Side-chain swaps in a minibinder against the putative HNH nuclease YajD

The target was the putative HNH nuclease YajD from Rhodobacterales.

Target sequence: MAKLCGAPGCEEVARDGFPRCPDHQAEQDARRAAQKAAAQRTPQAAAARALYADPRWMRAARGFLARHPLCVDCLELGVVEPATDVDHVTPHKGDGALFWDRGNWQPLCHRCHSRKTAREVWHGG

Starting binder sequence: SVTELVERRFPRAFRRLKREMQRRHRKMKRHVKRLGLGEEESEEMLEGFYREAHEHYAKMMKRLFGEELSFEDFLGLL

Predicted structure:
């Protein structure tokens, strides 16, 4: 005996081995994927904002730039340029361990930092 | 000195490099001044510049002229 789709008000036959018809099963899967992505993005963004808001960050970043005052990307190209930003080599994505790991910091000028951030948004990495 | 030898053998290329070092040093000094830092923090940032700029220009000197640029000689060019 075929089961009906479990979605409210749906009269379609559920796909064999699934609680819903193919259309409602796909819709639920997409909704769950979207919910997971939204939750990851929202908590991640909030965690990141909290990390940058820590008063220790500005002090630590300033001390780091005093000890490492040159943009490493500009140096790679043979140009001696002051660094103005502390960049996380591996994006921290709100993870405090990656955020505070001094081995994950590098000095960049604003232009190089903006370029890296744009690349990470489009490429993931 | 090594820098006098290099300047005698490659005068145009060396003077161009020296002027670039001096230009970047002036840019760095303006950057430090613009930040409005305390004296100790400003000195630390300039020391970081000298260390890292020397490392960079020493590699360039070796690549371009086959000579080692000591830290003391680097500072003397600025």
């Amino acid at each position: 005996m075929a089961k009906l789709c479990g979605a409210p008000g749906c009269e379609e036959v559920a796909r064999d081995g699934f609680p819903r018809c193919p259309d409602h099963q796909a819709e639920q899967d997409a909704r769950r994927a979207a919910q997971k992505a939204a939750a990851q993005r929202t908590p991640q963004a909030a965690a990141a904002r909290a990390l940058y808001a820590d008063p220790r960050w500005m002090r630590a970043a300033r001390g780091f730039l005093a000890r490492h005052p040159l943009c490493v990307d500009c140096l790679e190209l043979g140009v001696v340029e002051p660094a103005t930003d502390v960049d996380h080599v591996t994006p921290h994505k709100g993870d405090g361990a990656l955020f505070w790991d001094r081995g994950n910091w590098q000095p960049l000028c604003h232009r190089c930092h903006s370029r890296k951030t744009a690349r990470e948004v489009w490429h993931g990495g | 000195s090594v820098t006098e030898l290099v300047e005698r053998r490659f005068p145009r290329a060396f003077r161009r490099l020296k002027r670039e070092m001096q230009r970047r040093h002036r840019k760095m000094k303006r950057h430090v001044k613009r930040l409005g830092l305390g004296e100790e923090e400003s000195e630390e940032m300039l020391e970081g510049f000298y260390r890292e700029a020397h490392e960079h220009y020493a590699k360039m000197m070796k690549r371009l002229f086959g000579e080692e640029l000591s830290f003391e000689d680097f500072l003397g060019l600025l």

All structures and effects on binding were predicted by computer, and none was measured.

Relative to the starting design, which served as the first reference, Lys27→Glu + Met28→Lys was predicted to strongly disfavor complex formation. In the binder's second helix, Lys27 had formed a salt bridge with target Glu81 and rested on Pro82, while Met28 lay against target Pro69 and Pro82. The mutant could not be placed reliably on the target. Facing one carboxylate with another and pressing a charge against proline rings were both plausible costs, but their effects could not be separated.

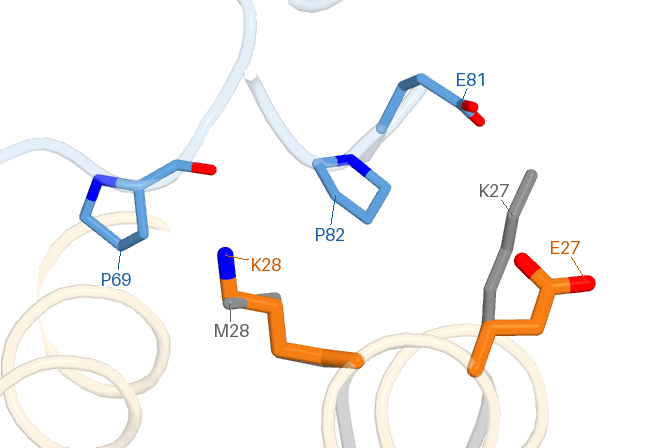
Lys27→Glu + Met28→Lys laid onto the reference pose, with old side chains in gray, new ones in orange, and target Pro69, Glu81 and Pro82 in blue. Throughout, dashed lines are the polar contacts of just the one model drawn; the text goes by what most predictions agree on, which may be fewer bonds.

Consider Met45→Asn, which greatly worsened predicted binding. Met45, in the binder's third helix, had packed against target Ala66, and with asparagine there no dependable bound arrangement emerged. A short, polar amide was probably a poor substitute for a long nonpolar chain over the alanine methyl group.

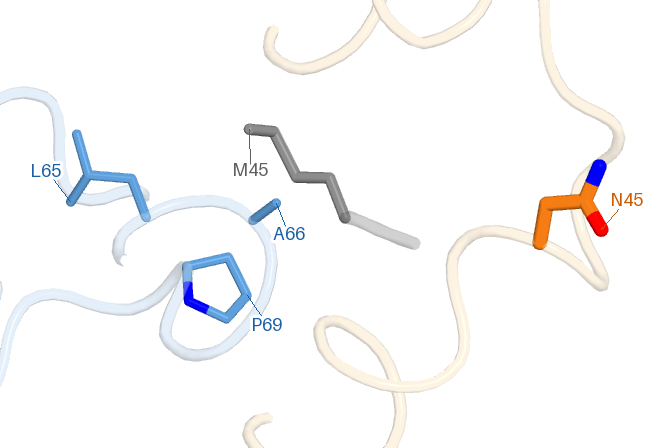
Met45→Asn laid onto the reference pose, beside target Leu65, Ala66 and Pro69.

Carrying Phe49→Trp, the binder was expected to attach far less firmly. Phe49 had reached from the third helix to target Leu70 and Val80, whereas the mutant's position on the target was uncertain. Because tryptophan is also aromatic, the likely difficulty was fitting its larger ring system against these side chains.

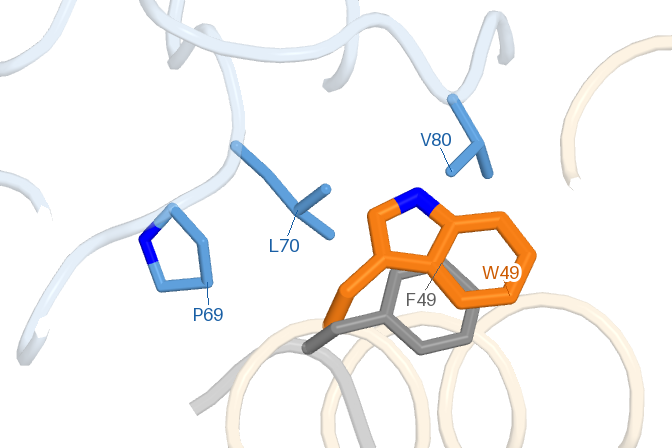
Phe49→Trp with target Pro69, Leu70 and Val80.

With Arg24→Ser, the modelled binder held the target more firmly. Arg24, in the second helix, had made a salt bridge with target Glu81, hydrogen-bonded to the backbone of Val80 and packed against that valine. Serine kept only the packing, so the contacts did not explain the gain. Perhaps the polar bonds had not repaid the cost of immobilizing and desolvating a long, charged side chain. This mutant became the reference.

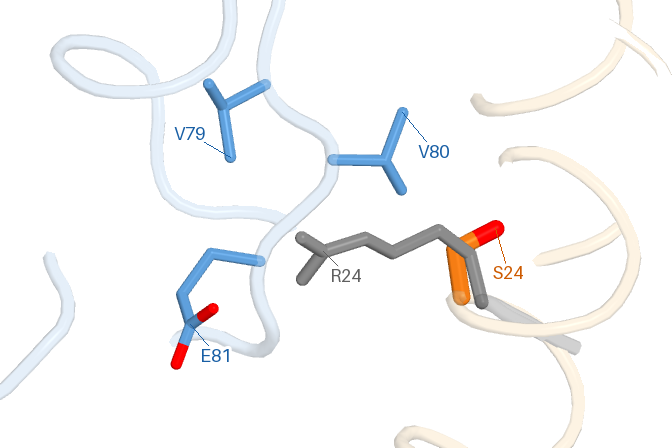
Arg24→Ser with target Val79, Val80 and Glu81.

For the Glu44→Tyr mutant, the computed verdict was an equivalent binder. In the third helix, tyrosine preserved the glutamate's contact with target Ala66 and also reached Arg67. Elsewhere, binder His31 met target Thr84 and binder Glu52 met target Pro69, but binder Met28 left that proline and binder Arg51 lost its hydrogen bond to the target's Arg67 backbone. Gains and losses may have cancelled, and Glu44 was retained.

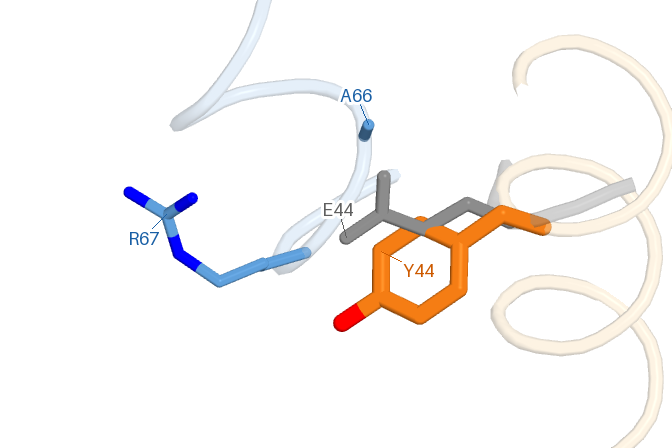
Glu44→Tyr with target Ala66 and Arg67.

Relative to the reference, Leu37→Gln + Arg51→Phe seemed in the prediction to disfavor complex formation. Position 37, in a binder loop, only grazed target Arg62 with either side chain. In the third helix, Phe51 gave up the arginine's hydrogen bond to the backbone of target Arg67 and found no lasting contact in return. Either that loss or the more polar loop residue could have been responsible, and neither swap was kept.

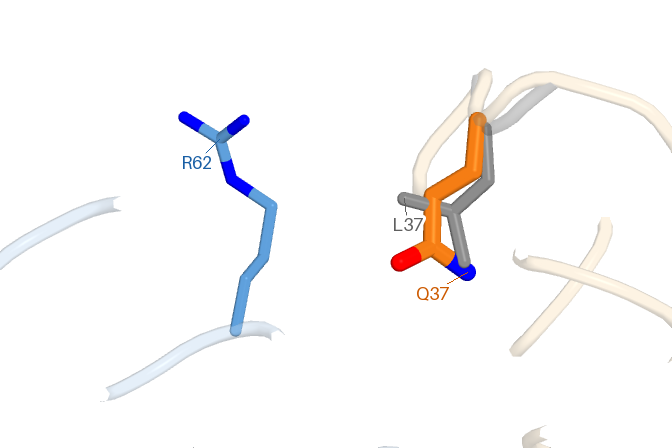
Leu37→Gln with target Arg62.

Consider next Met28→Phe + Met45→Trp, which improved predicted binding. Phe28 maintained the methionine's contacts with target Pro69 and Pro82 and added Leu70. Trp45 stayed on target Ala66 and extended to Leu65, while binder Glu52 came to rest against target Pro69. Broad, rigid rings probably covered this nonpolar surface more fully than flexible methionines, although neither swap could be credited alone. Both joined Ser24 in the new reference.

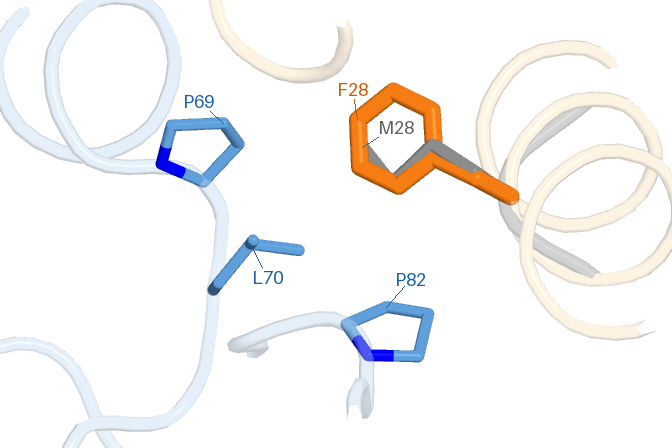
Met28→Phe with target Pro69, Leu70 and Pro82.

Carrying His31→Phe, the binder was predicted to attach with about equal firmness. The new ring in the second helix lay on target Pro82, as histidine had, and also touched Thr84. Binder Trp45 picked up target Pro69, while binder Lys27 slipped off Pro82. Either ring apparently served against this proline, and the reference kept His31.

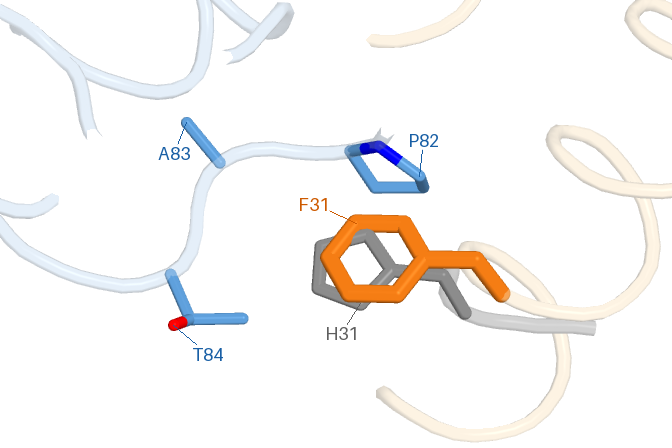
His31→Phe with target Pro82, Ala83 and Thr84.

With His56→Leu, the binder's computed hold on the target weakened. His56, in the third helix, had spanned target Leu75, Gly78 and Val80. Leucine retained Leu75 and Gly78 but lost Val80, which binder Phe49 now contacted. The flat, polar imidazole seemed to fit this site better than a branched aliphatic group, despite the nonpolar neighbors, so His56 stayed.

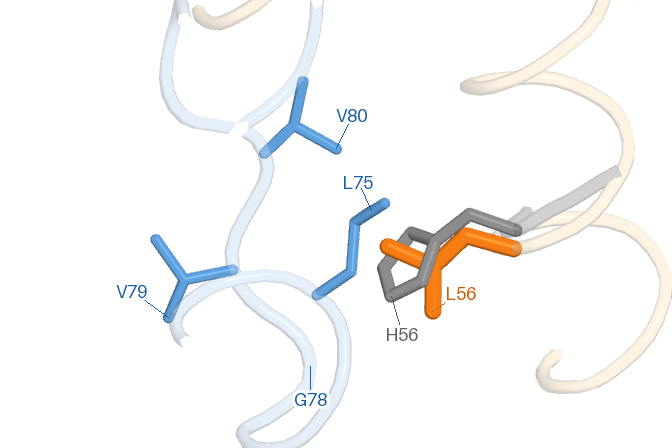
His56→Leu with target Leu75, Gly78, Val79 and Val80.

The predicted verdict on Glu44→Lys was a binder on a par with the reference. Glutamate had packed against target Ala66, which lysine only brushed. That the charge could be reversed and the contact loosened with so little effect suggested that position 44 contributed little. The swap was not adopted.

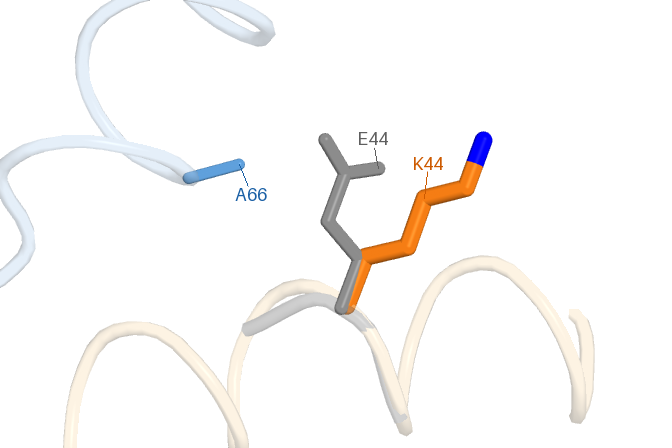
Glu44→Lys with target Ala66.

Compared with the reference, Glu44→Gln appeared to leave modelled complex formation unaffected. The neutral amide also drew back to a marginal contact with target Ala66. Acidic, basic, neutral polar and aromatic residues had now behaved much alike here, as might be expected at the rim of an interface. The reference was unchanged.

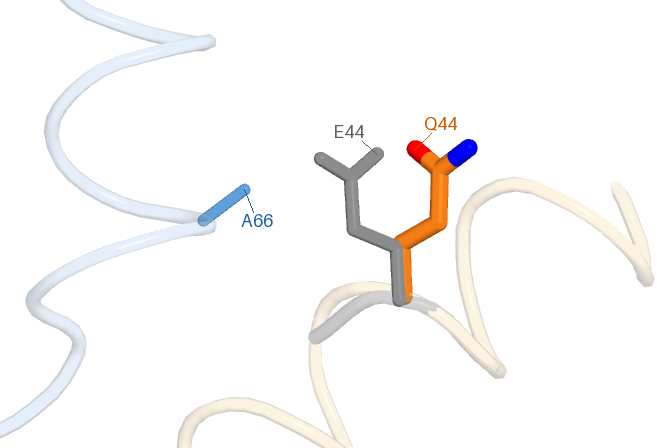
Glu44→Gln with target Ala66.

Take Leu37→Phe, which left predicted binding about where it was. From the binder loop, phenylalanine settled against target Arg62, which leucine had scarcely reached. Aromatic rings often lie favorably along arginine, but this added contact brought no evident benefit, and Leu37 remained.

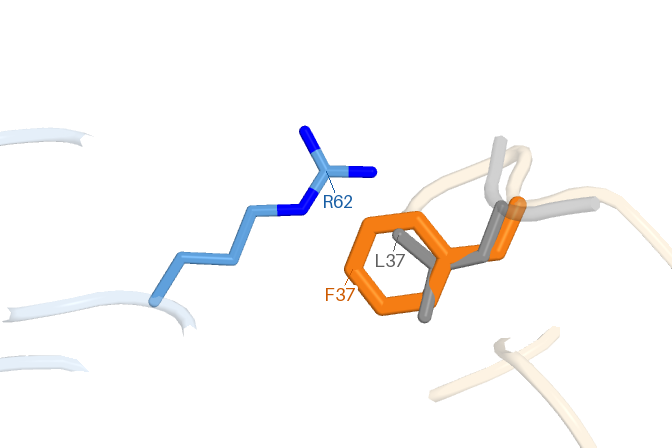
Leu37→Phe with target Arg62.

Carrying Leu37→Asp, the binder was expected to attach much less firmly. Aspartate formed a salt bridge with target Arg62, while binder Glu52 lost both its hydrogen bond and its packing with target His68. Since leucine and phenylalanine had both served at position 37, the loop may have needed a nonpolar residue to seat the adjoining helices, a role that an ion pair could not fill. The swap was discarded.

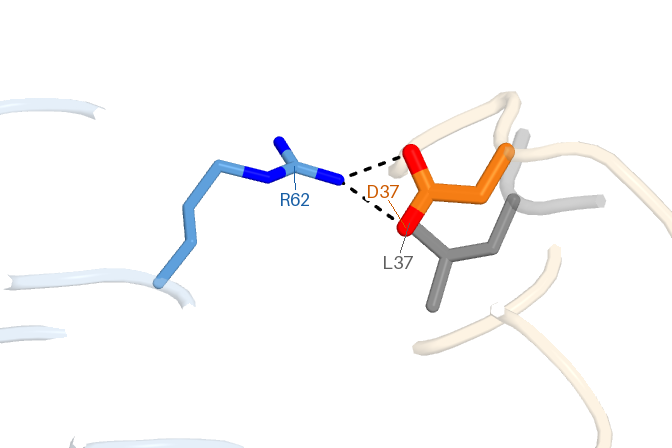
Leu37→Asp with target Arg62.

With Lys27→Asn + His56→Arg, the binder was predicted to hold the target far less firmly. No trustworthy bound structure was obtained, leaving only the former contacts as a guide. Asparagine lacked the charge that had paired Lys27 with target Glu81, and arginine put a long cation where His56 had fitted against target Leu75, Gly78 and Val80. Either change might have been damaging, and the reference stood.

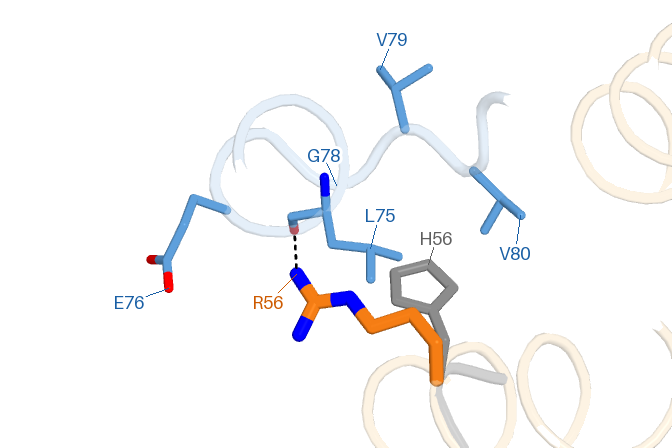
His56→Arg with target Leu75, Glu76, Gly78, Val79 and Val80.

For Phe28→Leu, the computed verdict was a severely impaired binder. Phe28 had covered target Pro69, Leu70 and Pro82, but the leucine mutant found no well-defined position on the target. Methionine had supported a complex earlier, so an aromatic ring was not indispensable. More likely, the shorter, branched leucine lacked the reach or shape to bridge the prolines. Phe28 was kept.

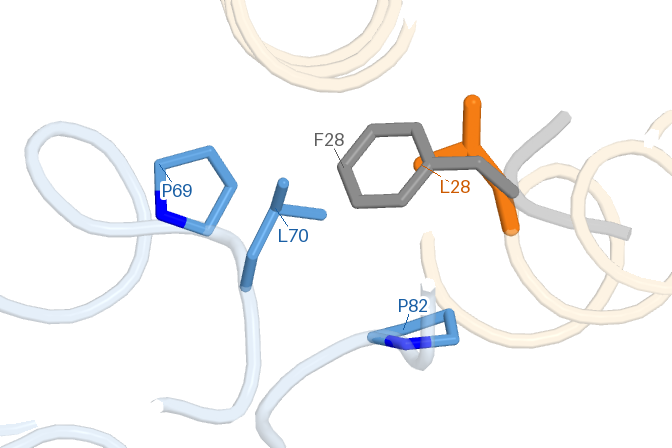
Phe28→Leu with target Pro69, Leu70 and Pro82.

Relative to the reference, Gly48→Ser was predicted to favor complex formation. Glycine, in the third helix, had made only glancing contact with target Ala66 and Pro69. Serine hydrogen-bonded to the Ala66 backbone and packed against target Arg67 and Pro69, although binder Glu52 lost its hydrogen bond to target His68. The small side chain probably filled a gap while giving a backbone group a polar partner. Ser48 was carried into the reference.

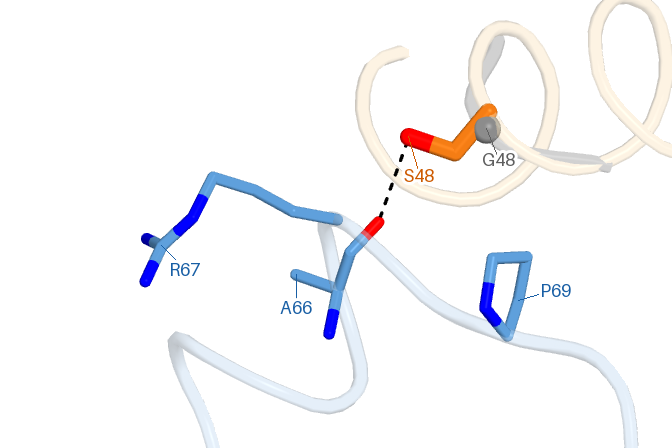
Gly48→Ser with target Ala66, Arg67 and Pro69.

Consider Ser24→Leu + His56→Phe, which sharply worsened computed binding. Leu24 kept the contact with target Val80 and added Pro82, and Phe56 met target Leu75, Gly78 and Val80 just as histidine had. These contacts did not account for the decline. It was consistent with the earlier preferences for a small residue at 24 and histidine at 56, but could not be assigned to either, and both swaps were dropped.

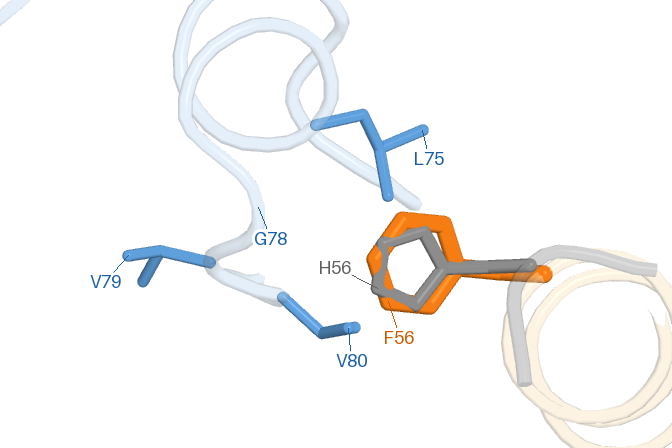
His56→Phe with target Leu75, Gly78, Val79 and Val80.

Carrying Met60→Lys, the modelled binder attached about as firmly as before. Both residues, farther along the third helix, merely skimmed target Gly78, so the new charge could presumably remain in water. Met60 was left in place.

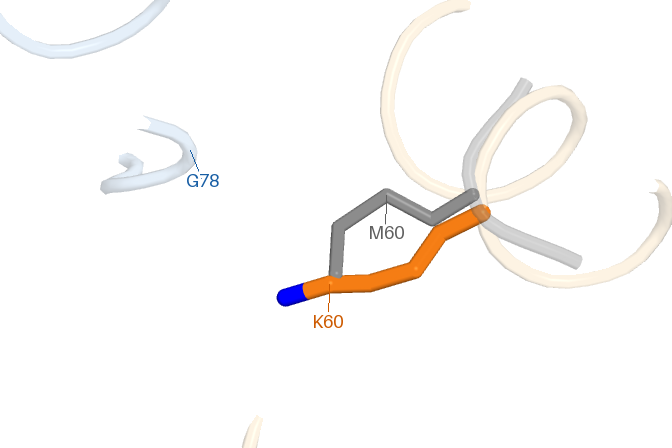
Met60→Lys with target Gly78.

The best design overall therefore carried Arg24→Ser + Met28→Phe + Met45→Trp + Gly48→Ser. It was predicted to bind far better than the starting design, and its interface was modelled with confidence.

Final binder sequence: SVTELVERRFPRAFRRLKREMQRSHRKFKRHVKRLGLGEEESEEWLESFYREAHEHYAKMMKRLFGEELSFEDFLGLL

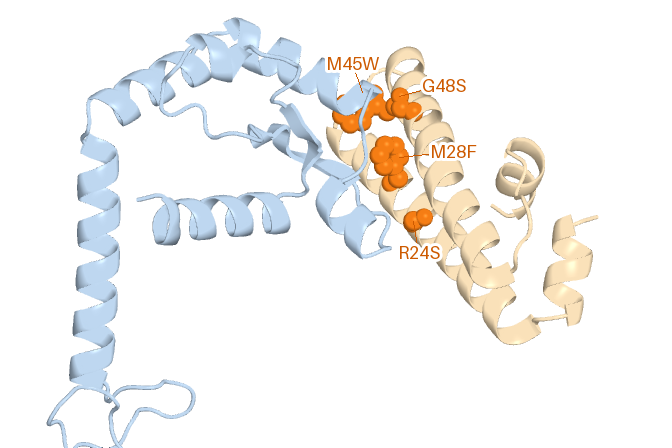
The whole final complex, with the target in pale blue, the binder in pale orange and the side chains that differ from the start as orange spheres.

Taken together, the predictions favored a binder that covered the target's nonpolar surface with closely fitting side chains. Binder Phe28 lay across target Pro69 and Pro82, Trp45 against target Arg62, Leu65 and Ala66, and Phe49 on target Leu70. Serine was favored at binder position 24, beside target Val80, and at 48, where it bonded to the target backbone. Histidine was preferred at 56, against target Leu75, Gly78 and Val80. Binder Lys27 kept its salt bridge to target Glu81, though it was never swapped alone. Binder His31, Glu52 and Tyr57 completed the packing, with phenylalanine equally acceptable at 31.

The predictions disfavored leucine at binder positions 28 and 56, asparagine at 45, tryptophan at 49 and aspartate at 37, where a nonpolar residue did better. Paired swaps that removed Lys27 or Arg51, or put leucine at 24 with phenylalanine at 56, also fared poorly, whereas positions 44 and 60 tolerated changes of charge. On this surface, the predictions favored side chains of suitable size and shape over simply adding salt bridges or hydrophobic bulk.